# Nanobody substitutions against a PemK/MazF family toxin

The target is a bacterial type II toxin-antitoxin system PemK/MazF family toxin.

Target sequence: MQRGEIWWYEHPRAGRRPFLILTRNEALPVLIQVLAVPATRTIRGIPTEVALGRADGMPSSCCLTLDNLATIRSALCTTRITQLSPRRMQEVCAALVVATACSIA

Starting nanobody, numbered sequentially along the chain shown: QVQLQESGGGLVQPGGSLRLSCTASESILDLDSMGWYRQISGKERELVARIGIWDDRTDYSDSVKGRFTITRDNTKNTVYLQMNSLKRGDTAVYYCNAEVFSYGIRYDIWGQGTQVTVSS

Modelled complex:
Amino acid sequence: MQRGEIWWYEHPRAGRRPFLILTRNEALPVLIQVLAVPATRTIRGIPTEVALGRADGMPSSCCLTLDNLATIRSALCTTRITQLSPRRMQEVCAALVVATACSIA
Amino acid sequence: QVQLQESGGGLVQPGGSLRLSCTASESILDLDSMGWYRQISGKERELVARIGIWDDRTDYSDSVKGRFTITRDNTKNTVYLQMNSLKRGDTAVYYCNAEVFSYGIRYDIWGQGTQVTVSS
Repeated sequence: MQRGEIWWYEHPRAGRRPFLILTRNEALPVLIQVLAVPATRTIRGIPTEVALGRADGMPSSCCLTLDNLATIRSALCTTRITQLSPRRMQEVCAALVVATACSIA
Repeated sequence: QVQLQESGGGLVQPGGSLRLSCTASESILDLDSMGWYRQISGKERELVARIGIWDDRTDYSDSVKGRFTITRDNTKNTVYLQMNSLKRGDTAVYYCNAEVFSYGIRYDIWGQGTQVTVSS
């Protein structure tokens, strides 16, 4: 598991949903829960969304929703779907800045 | 909030068929799964069938495999349970269920239930 990877997140007795891993690589081996954002197939067209598709390695069109940033249990991430390019990760970070109103000079 | 409305229950003879419907009040595309549970009188609620909304993976209890089929229609925000070759042991209240992830929290939504009675 590395930052920028998208994994199937599976809950017992539930369906599964893709999540992008945002936690820095240095912390991933030691954290039980990690920062991540879900994919959704409902697209609202707001600045906190990042549209993804088959060119990114996704099985269908969707978007990441940075407003739904969460901690998730890494043990429930079962199968890696893809890894986003550095350019796409820059778009994710830009959307995260909008969602959190955090900026860094 | 998503609300679930079941329909299609009723009285049927052994060997007969019914189709249950569960309609969501909003788009089902953001749900993780939808499915059917049943409660046989005097017993705990048990899974019957479930479909993952993202990937259409299905899961059936052993007691219904080959007889029941779960499907969905995203344009109608509806999930169907086709119940064939019904047996007296299938008599139960059938509840629609949805799993949802919202604002970092995963929770269940339940319908009010629909009675299915298999009787000669």

Every structure and every binding outcome on this page is computed from models, not measured, so each should be read as a prediction.

## Ser33 to Arg

Ser33 to Arg is evaluated for its effect on binding to the target, and the predicted call is unfavorable. The starting sequence stays the parent sequence.

Ser33 lies in CDR1, where its small side chain makes only slight contact with the target's Arg13, Ala14 and Gly15. In its place, Arg33 packs against Ala14 and Gly15 and hydrogen-bonds to the backbone of Arg13. The binder's Arg50, in CDR2, loses that same backbone hydrogen bond, along with its packing on Arg13 and Ala14. The new arginine therefore seems largely to take over work that Arg50 already does, while bringing another positive charge close to a basic stretch of the target.

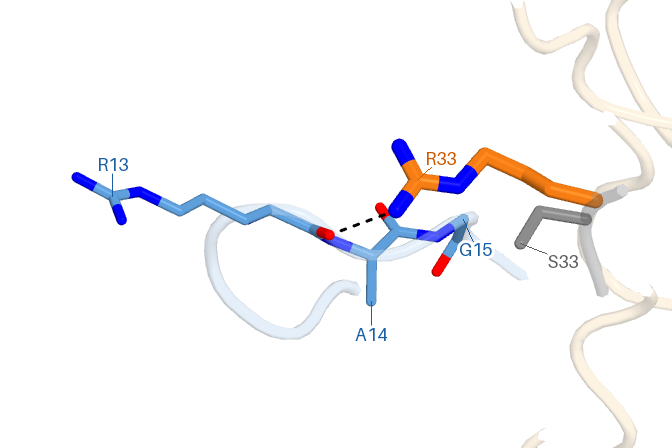
Close-up of Ser33 to Arg with target residues Arg13, Ala14 and Gly15; the old side chain is gray, the new one orange and the target's residues blue. Throughout, dashed lines are the polar contacts of just the one model drawn; the text counts only contacts that most of the models share.

## Phe101 to Met

The Phe101 to Met variant is predicted to bind the target about as well as the parent sequence, which is kept.

Phe101 is a CDR3 residue whose aromatic ring packs on the target's Phe19 and Pro38. Met101 still reaches Phe19 but exchanges Pro38 for Tyr9. Elsewhere, the binder's Arg50 loses its packing on the target's Ala14. One greasy side chain replaces another on a greasy patch, which probably explains why so little changes: methionine gives up the ring but stays hydrophobic and flexible enough to find a partner.

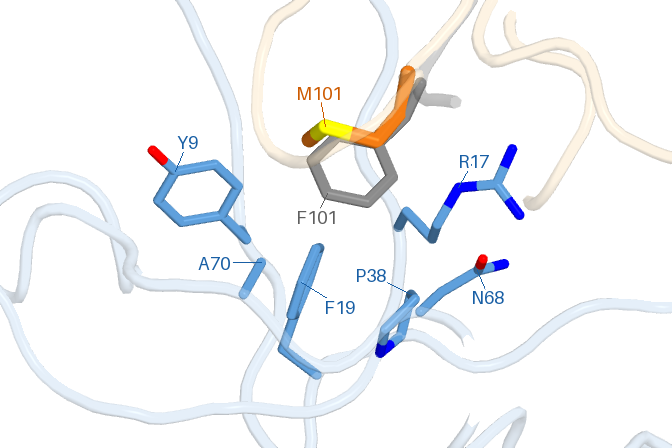
Close-up of Phe101 to Met with target residues Tyr9, Arg17, Phe19, Pro38, Asn68 and Ala70.

## Gly52 to His

Computed for Gly52 to His: weaker binding to the target. The parent sequence is unchanged.

Gly52, in CDR2, has no steady contact with the target. His52 does gain one, packing on the target's Gly15. There are gains in CDR3 as well: the binder's Phe101 packs on Tyr9, and its Tyr103 packs on and hydrogen-bonds to Asn68. Against these, the binder's Arg50 loses its packing on the target's Arg13 and Ala14. Counting gains and losses would not foretell a decline. A plausible reading is that a bulky ring where there was no side chain disturbs neighboring CDR2 residues that were already well placed.

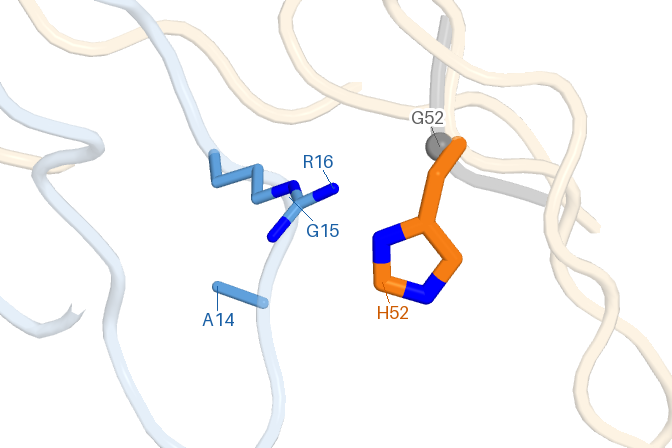
Close-up of Gly52 to His with target residues Ala14, Gly15 and Arg16.

## Arg57 to Ile

On this prediction, Arg57 to Ile would make binding no different, and the parent sequence carries on as it is.

Arg57 sits in CDR2 and has mixed company. It forms a salt bridge with the target's Glu10, yet it also packs against the target's Arg16, which carries the same charge. Ile57 gives up the salt bridge and keeps only a faint touch on Arg16. Elsewhere, the binder's Phe101 gains packing on the target's Arg17, while Arg50 loses its packing on Ala14. Losing an attraction and a repulsion together may roughly cancel out, which would fit the level result.

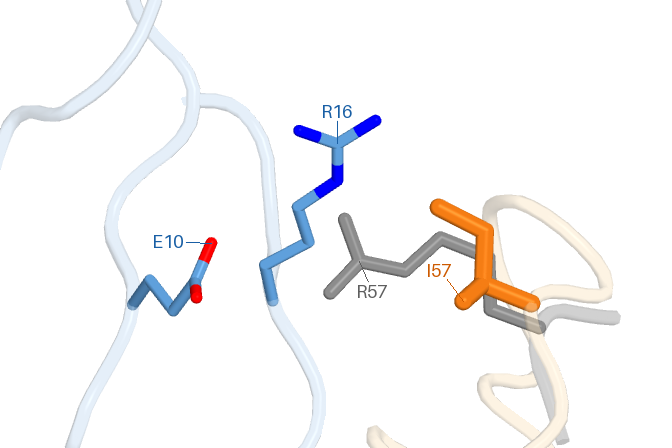
Close-up of Arg57 to Ile with target residues Glu10 and Arg16.

## Arg106 to Trp

The affinity annotation for Arg106 to Trp is a predicted improvement over the running best. The variant becomes the new parent sequence.

Arg106 is in CDR3, and its only steady contact is packing on the target's His11. Trp106 keeps that contact and extends it to Tyr9 and Ala14. The binder's Phe101 also picks up packing on Tyr9, while its Asp32 loses packing on Gly15. This part of the target offers aromatic and small nonpolar surface and gave the arginine no acidic partner, so a large aromatic side chain is likely the better match.

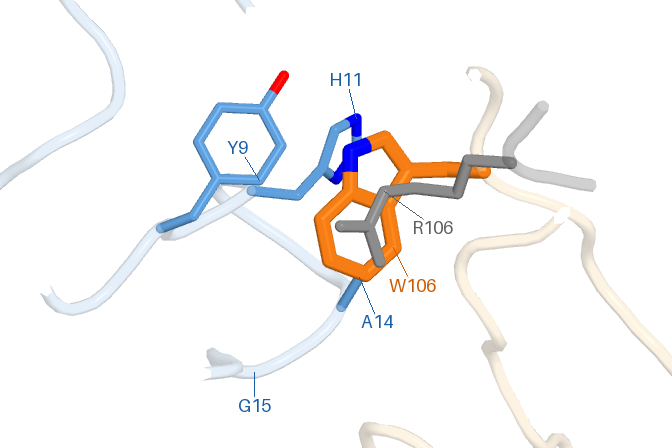
Close-up of Arg106 to Trp with target residues Tyr9, His11, Ala14 and Gly15.

## Phe101 to Glu

If the binder undergoes Phe101 to Glu, its complex with the target is predicted to form more readily. Glu101 joins Trp106 in the parent sequence.

In the Trp106 background, Phe101 packs on the target's Tyr9 and Phe19. Glu101 lets go of Tyr9, stays against Phe19, and adds both packing and a salt bridge with Arg17. Nearby in CDR3, the binder's Tyr103 gains packing on Asn68, and the backbone of Gly104 gains a hydrogen bond to Tyr9. In CDR1, Ser33 loses its packing on Ala14. The negative charge beside the target's Arg17 is the most likely source of the gain; the earlier methionine at this position, tested before Trp106 was present, offered no such charge.

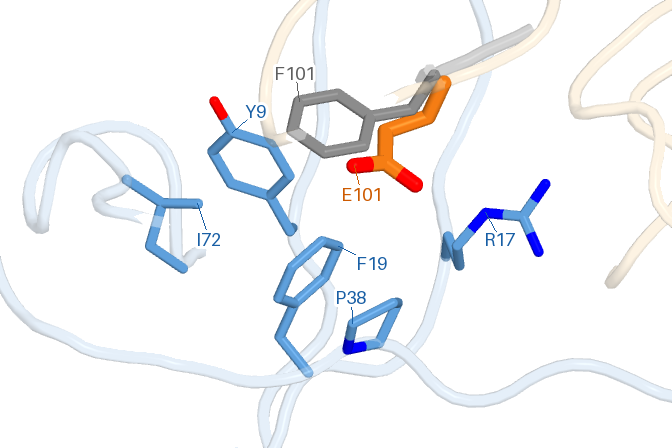
Close-up of Phe101 to Glu with target residues Tyr9, Arg17, Phe19, Pro38 and Ile72.

## Ser33 to Arg, repeated

Evaluated again, now on the updated parent sequence, Ser33 to Arg draws a strongly unfavorable predicted call. Ser33 is retained.

Ser33 makes light contact with the target's Ala14 and Gly15. With Arg33, the modeling does not settle on a trustworthy arrangement, so there are no new contacts to interpret. The drop is larger than at the first attempt, but the contacts cannot say why. The same caution applies on both backgrounds: a long, positively charged side chain looks poorly suited to a spot facing small target residues next to several arginines.

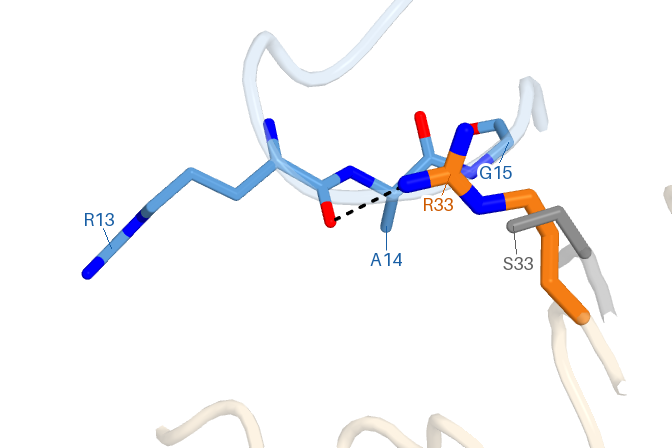
Close-up of the repeated Ser33 to Arg with target residues Arg13, Ala14 and Gly15.

## Glu99 to Tyr

The Glu99 to Tyr variant is predicted to bind the target worse, and the parent sequence keeps its glutamate.

Glu99, in CDR3, packs on the target's Ala14. Tyr99 looks busier: it packs on His11, Arg13 and Ala14 and hydrogen-bonds to His11. Its neighbors shift too. The binder's Asp32 and Ser33 gain packing on Ala14, and Trp106 gains Phe19. However, Asp32 and Glu101 both lose packing on the target's Arg17, and Tyr103 loses Asn68. The substitution also removes a negative charge from a binder facing a basic surface, which may help explain why extra local contacts do not pay off.

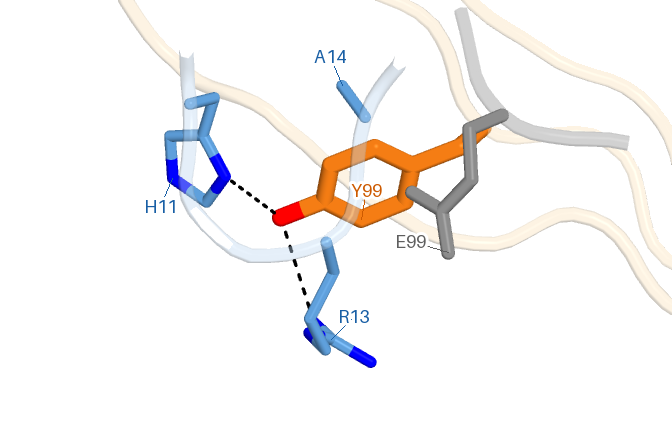
Close-up of Glu99 to Tyr with target residues His11, Arg13 and Ala14.

## Asp30 to Glu

Computed for Asp30 to Glu: essentially unaltered binding to the target. The parent sequence stands.

Asp30, in CDR1, is richly connected. Its backbone hydrogen-bonds to the target's Arg17, while its side chain hydrogen-bonds to Thr42 and to the backbone of Arg41 and Thr42, and packs on Thr40 and Arg41. Glu30 keeps the backbone bond to Arg17 and the side-chain bond to Thr42, and packs on Thr42, but loses the rest. The binder's Trp106 also loses packing on Ala14. Keeping the negative charge and part of the polar network is probably enough to hold binding level.

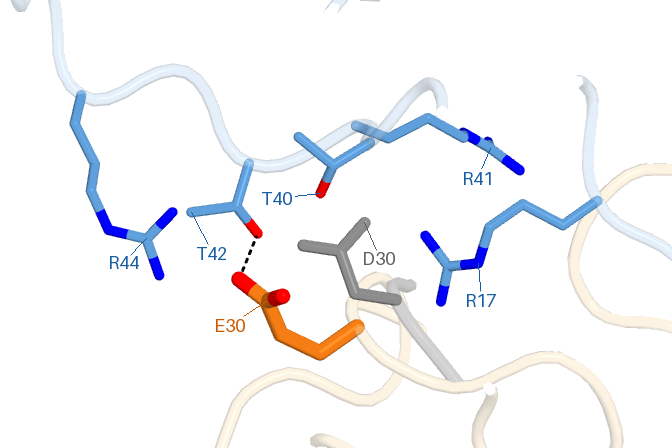
Close-up of Asp30 to Glu with target residues Arg17, Thr40, Arg41, Thr42 and Arg44.

## Asp32 to Glu

On this prediction, Asp32 to Glu would make binding much weaker. Asp32 remains in the parent sequence.

Asp32, also in CDR1, packs on the target's Arg17 and forms a salt bridge with it. Glu32 carries the same charge on a side chain one carbon longer, yet the modeling gives no dependable placement for it, so its contacts cannot be compared. Because the charge is unchanged, the inference is that size matters here, and that the shorter acid suits this position better.

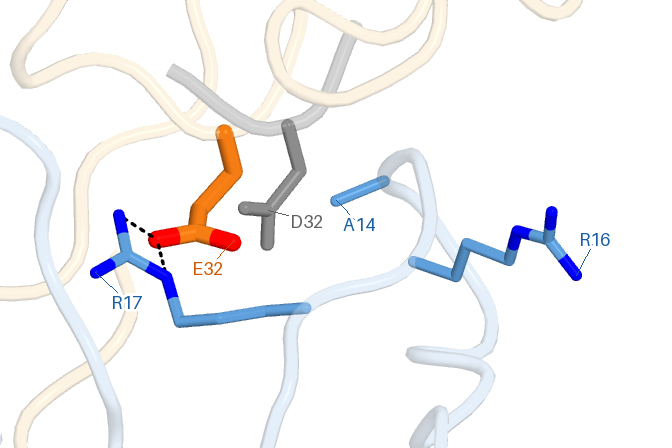
Close-up of Asp32 to Glu with target residues Ala14, Arg16 and Arg17.

## Tyr103 to Arg

The affinity annotation for Tyr103 to Arg predicts no real departure from the running best, so the parent sequence is not altered.

Tyr103 is a CDR3 residue at the edge facing the target's Asp67, Asn68 and Ala70. Its side chain hydrogen-bonds to Asn68 and to the backbone of Asp67, and it packs on Asn68 and Ala70. Arg103 abandons nearly all of this, keeping only a light touch on Ala70 and Thr71. So many lost contacts at so little predicted cost suggest that this edge contributes modestly to binding, though the contacts alone do not explain the level outcome.

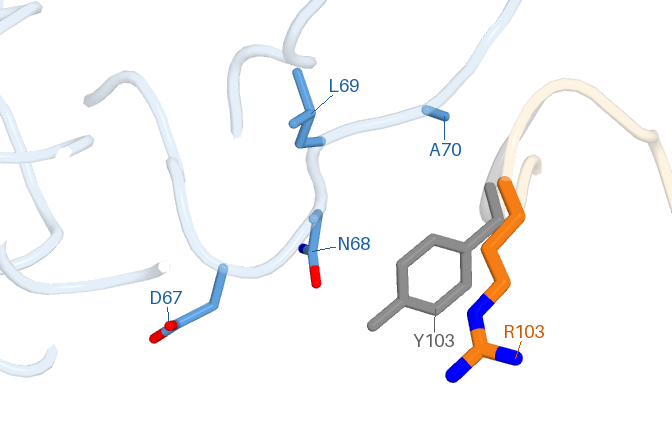
Close-up of Tyr103 to Arg with target residues Asp67, Asn68, Leu69 and Ala70.

## Asp108 to Ser

If the binder undergoes Asp108 to Ser, its complex with the target is predicted to form more readily. Ser108 enters the parent sequence alongside Trp106 and Glu101.

Asp108 lies in CDR3 but has no steady contact with the target, and neither does Ser108. The only recorded change is at a distance in the sequence, where the binder's Asp30 gains packing on the target's Thr42. That is thin evidence for a mechanism. The substitution removes a negative charge and shortens the side chain, but the contacts do not show how either would help.

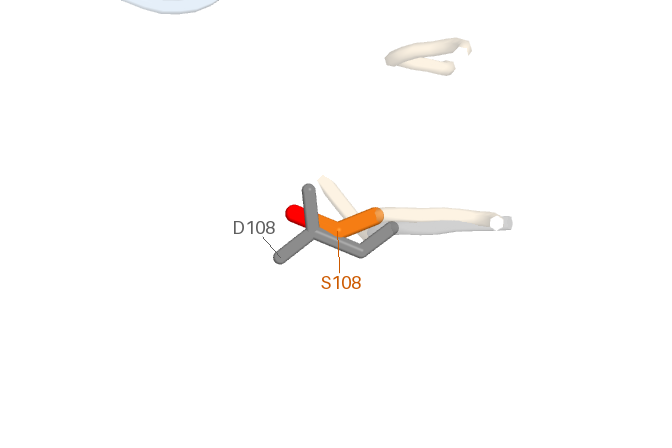
Close-up of Asp108 to Ser, with no target residue close enough to be drawn.

## Ile53 to Met

Ile53 to Met is evaluated for its effect on binding to the target, and the predicted call is neutral. The parent sequence keeps isoleucine.

Ile53, in CDR2, meets the target through its backbone, which hydrogen-bonds to Arg41. Met53 keeps that bond. Around it, the backbone of the binder's Leu29 gains a hydrogen bond to Arg41, Asp30 gains one to Thr40 but loses packing on Thr42, and Glu101 trades packing on Arg17 for Tyr9. Since the contact belongs to the backbone, exchanging one hydrophobic side chain for another probably matters little.

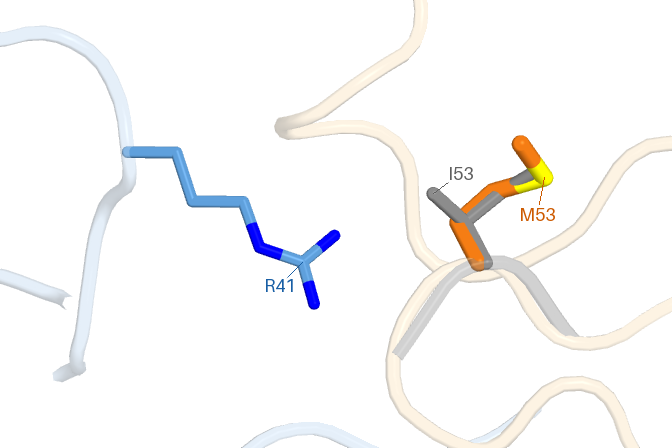
Close-up of Ile53 to Met with target residue Arg41.

## Asp30 to Leu

The Asp30 to Leu variant is predicted to bind the target worse, and Asp30 stays in the parent sequence.

Leu30 keeps the backbone hydrogen bond to the target's Arg17 and packing on Thr42. It loses every side-chain hydrogen bond that Asp30 makes to Thr42 and to the backbone of Arg41 and Thr42, and its packing on Thr40 and Arg41. Further off, the binder's Arg50 loses its hydrogen bond to the backbone of Arg13, and Trp106 loses packing on Leu76. Leucine can supply neither charge nor hydrogen bonds, whereas the glutamate tried earlier supplies both, a contrast that likely accounts for their different outcomes.

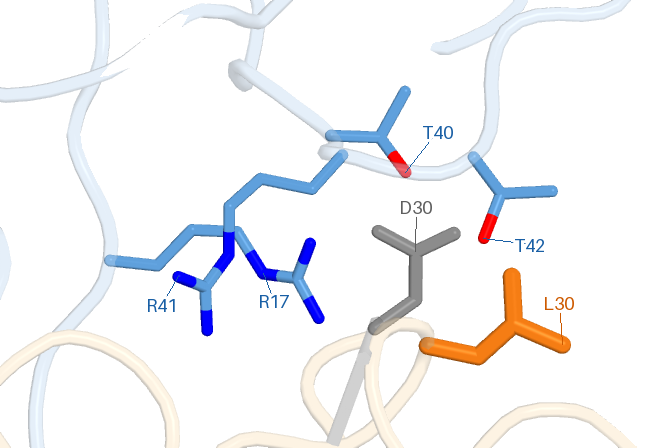
Close-up of Asp30 to Leu with target residues Arg17, Thr40, Arg41 and Thr42.

## Gly104 to Thr

Computed for Gly104 to Thr: much weaker binding to the target. The parent sequence retains its glycine.

Gly104, in CDR3, contributes through its backbone, which hydrogen-bonds to the target's Tyr9. Thr104 packs on Ile72 instead, and the bond to Tyr9 disappears. The binder's Asp55 gains packing on Trp8, but Asp30 loses Thr42, Glu101 loses its packing on Arg17, and Tyr103 loses Asn68. A likely reading is that the added side chain does not fit without disturbing this stretch of CDR3.

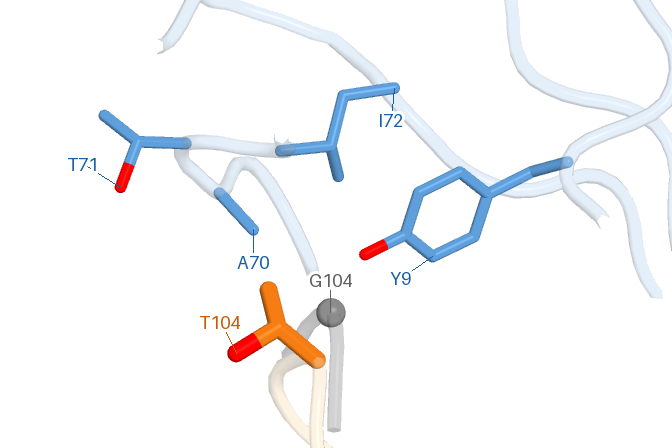
Close-up of Gly104 to Thr with target residues Tyr9, Ala70, Thr71 and Ile72.

## Trp54 to Leu

On this prediction, Trp54 to Leu would make binding much weaker. The parent sequence keeps its tryptophan.

Trp54, in CDR2, has the broadest packing of any binder residue, lying against the target's Trp8, Arg17, Pro18, Ala39, Thr40, Arg41 and Cys62. For Leu54 the modeling yields no reliable arrangement, so no replacement contacts can be described. Leucine is hydrophobic too, but it is smaller and has no aromatic ring, and it probably cannot cover so wide a surface.

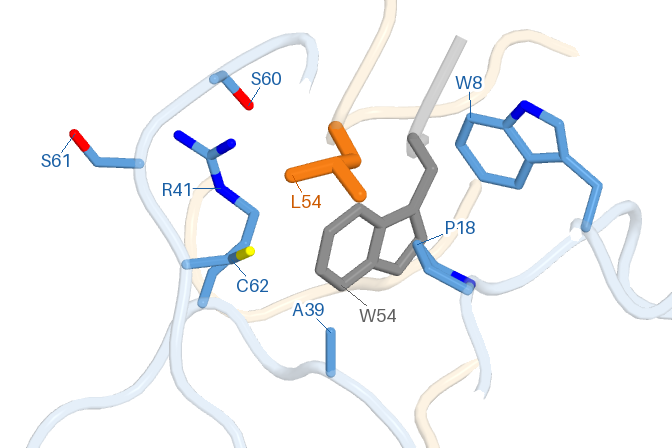
Close-up of Trp54 to Leu with target residues Trp8, Pro18, Ala39, Arg41, Ser60, Ser61 and Cys62.

## The best design

The overall best is the starting nanobody with Phe101 to Glu, Arg106 to Trp and Asp108 to Ser. It is predicted to bind far better than the start.

Final sequence: QVQLQESGGGLVQPGGSLRLSCTASESILDLDSMGWYRQISGKERELVARIGIWDDRTDYSDSVKGRFTITRDNTKNTVYLQMNSLKRGDTAVYYCNAEVESYGIWYSIWGQGTQVTVSS

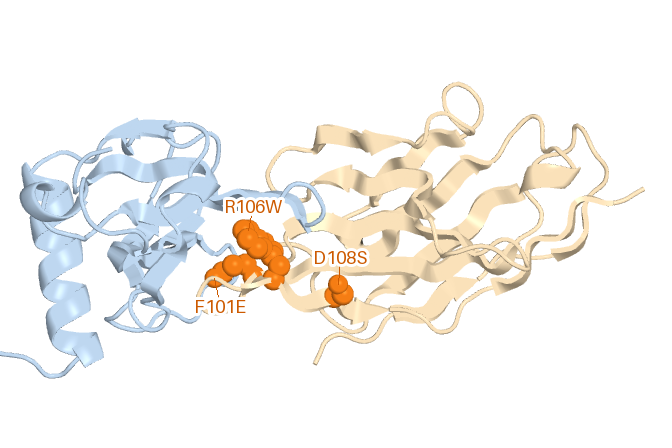
The whole final complex, with the target pale blue, the binder pale orange and the side chains that differ from the start shown as orange spheres.

## What this target wants from a binder

The predictions favor a binder that combines acidic side chains with broad aromatic ones. The target's Arg17 draws the acids. Asp32 should stay aspartate, since even glutamate is predicted to be costly, and glutamate at 101 adds a second salt bridge. At position 30, an acidic side chain that can hydrogen-bond around the target's Thr42 is favored over a greasy one.

Tryptophan serves two places: position 54, across the surface from Trp8 to Cys62, and position 106, against Tyr9, His11 and Ala14. Gly104 is best left alone, as is Gly52, where added bulk is predicted to hurt. Ser33 should stay small, because arginine there is unfavorable on both backgrounds tried. Glu99 is preferred to tyrosine, despite tyrosine's extra contacts.

Positions 53, 57 and 103 tolerate the single replacements tried, so they look like places to adjust other properties, with the caveat that one substitution each is a small sample. Serine at 108 is favored for reasons the contacts do not reveal. The broader lesson is that new contacts alone are a poor guide: several substitutions gain them and are still predicted to bind worse.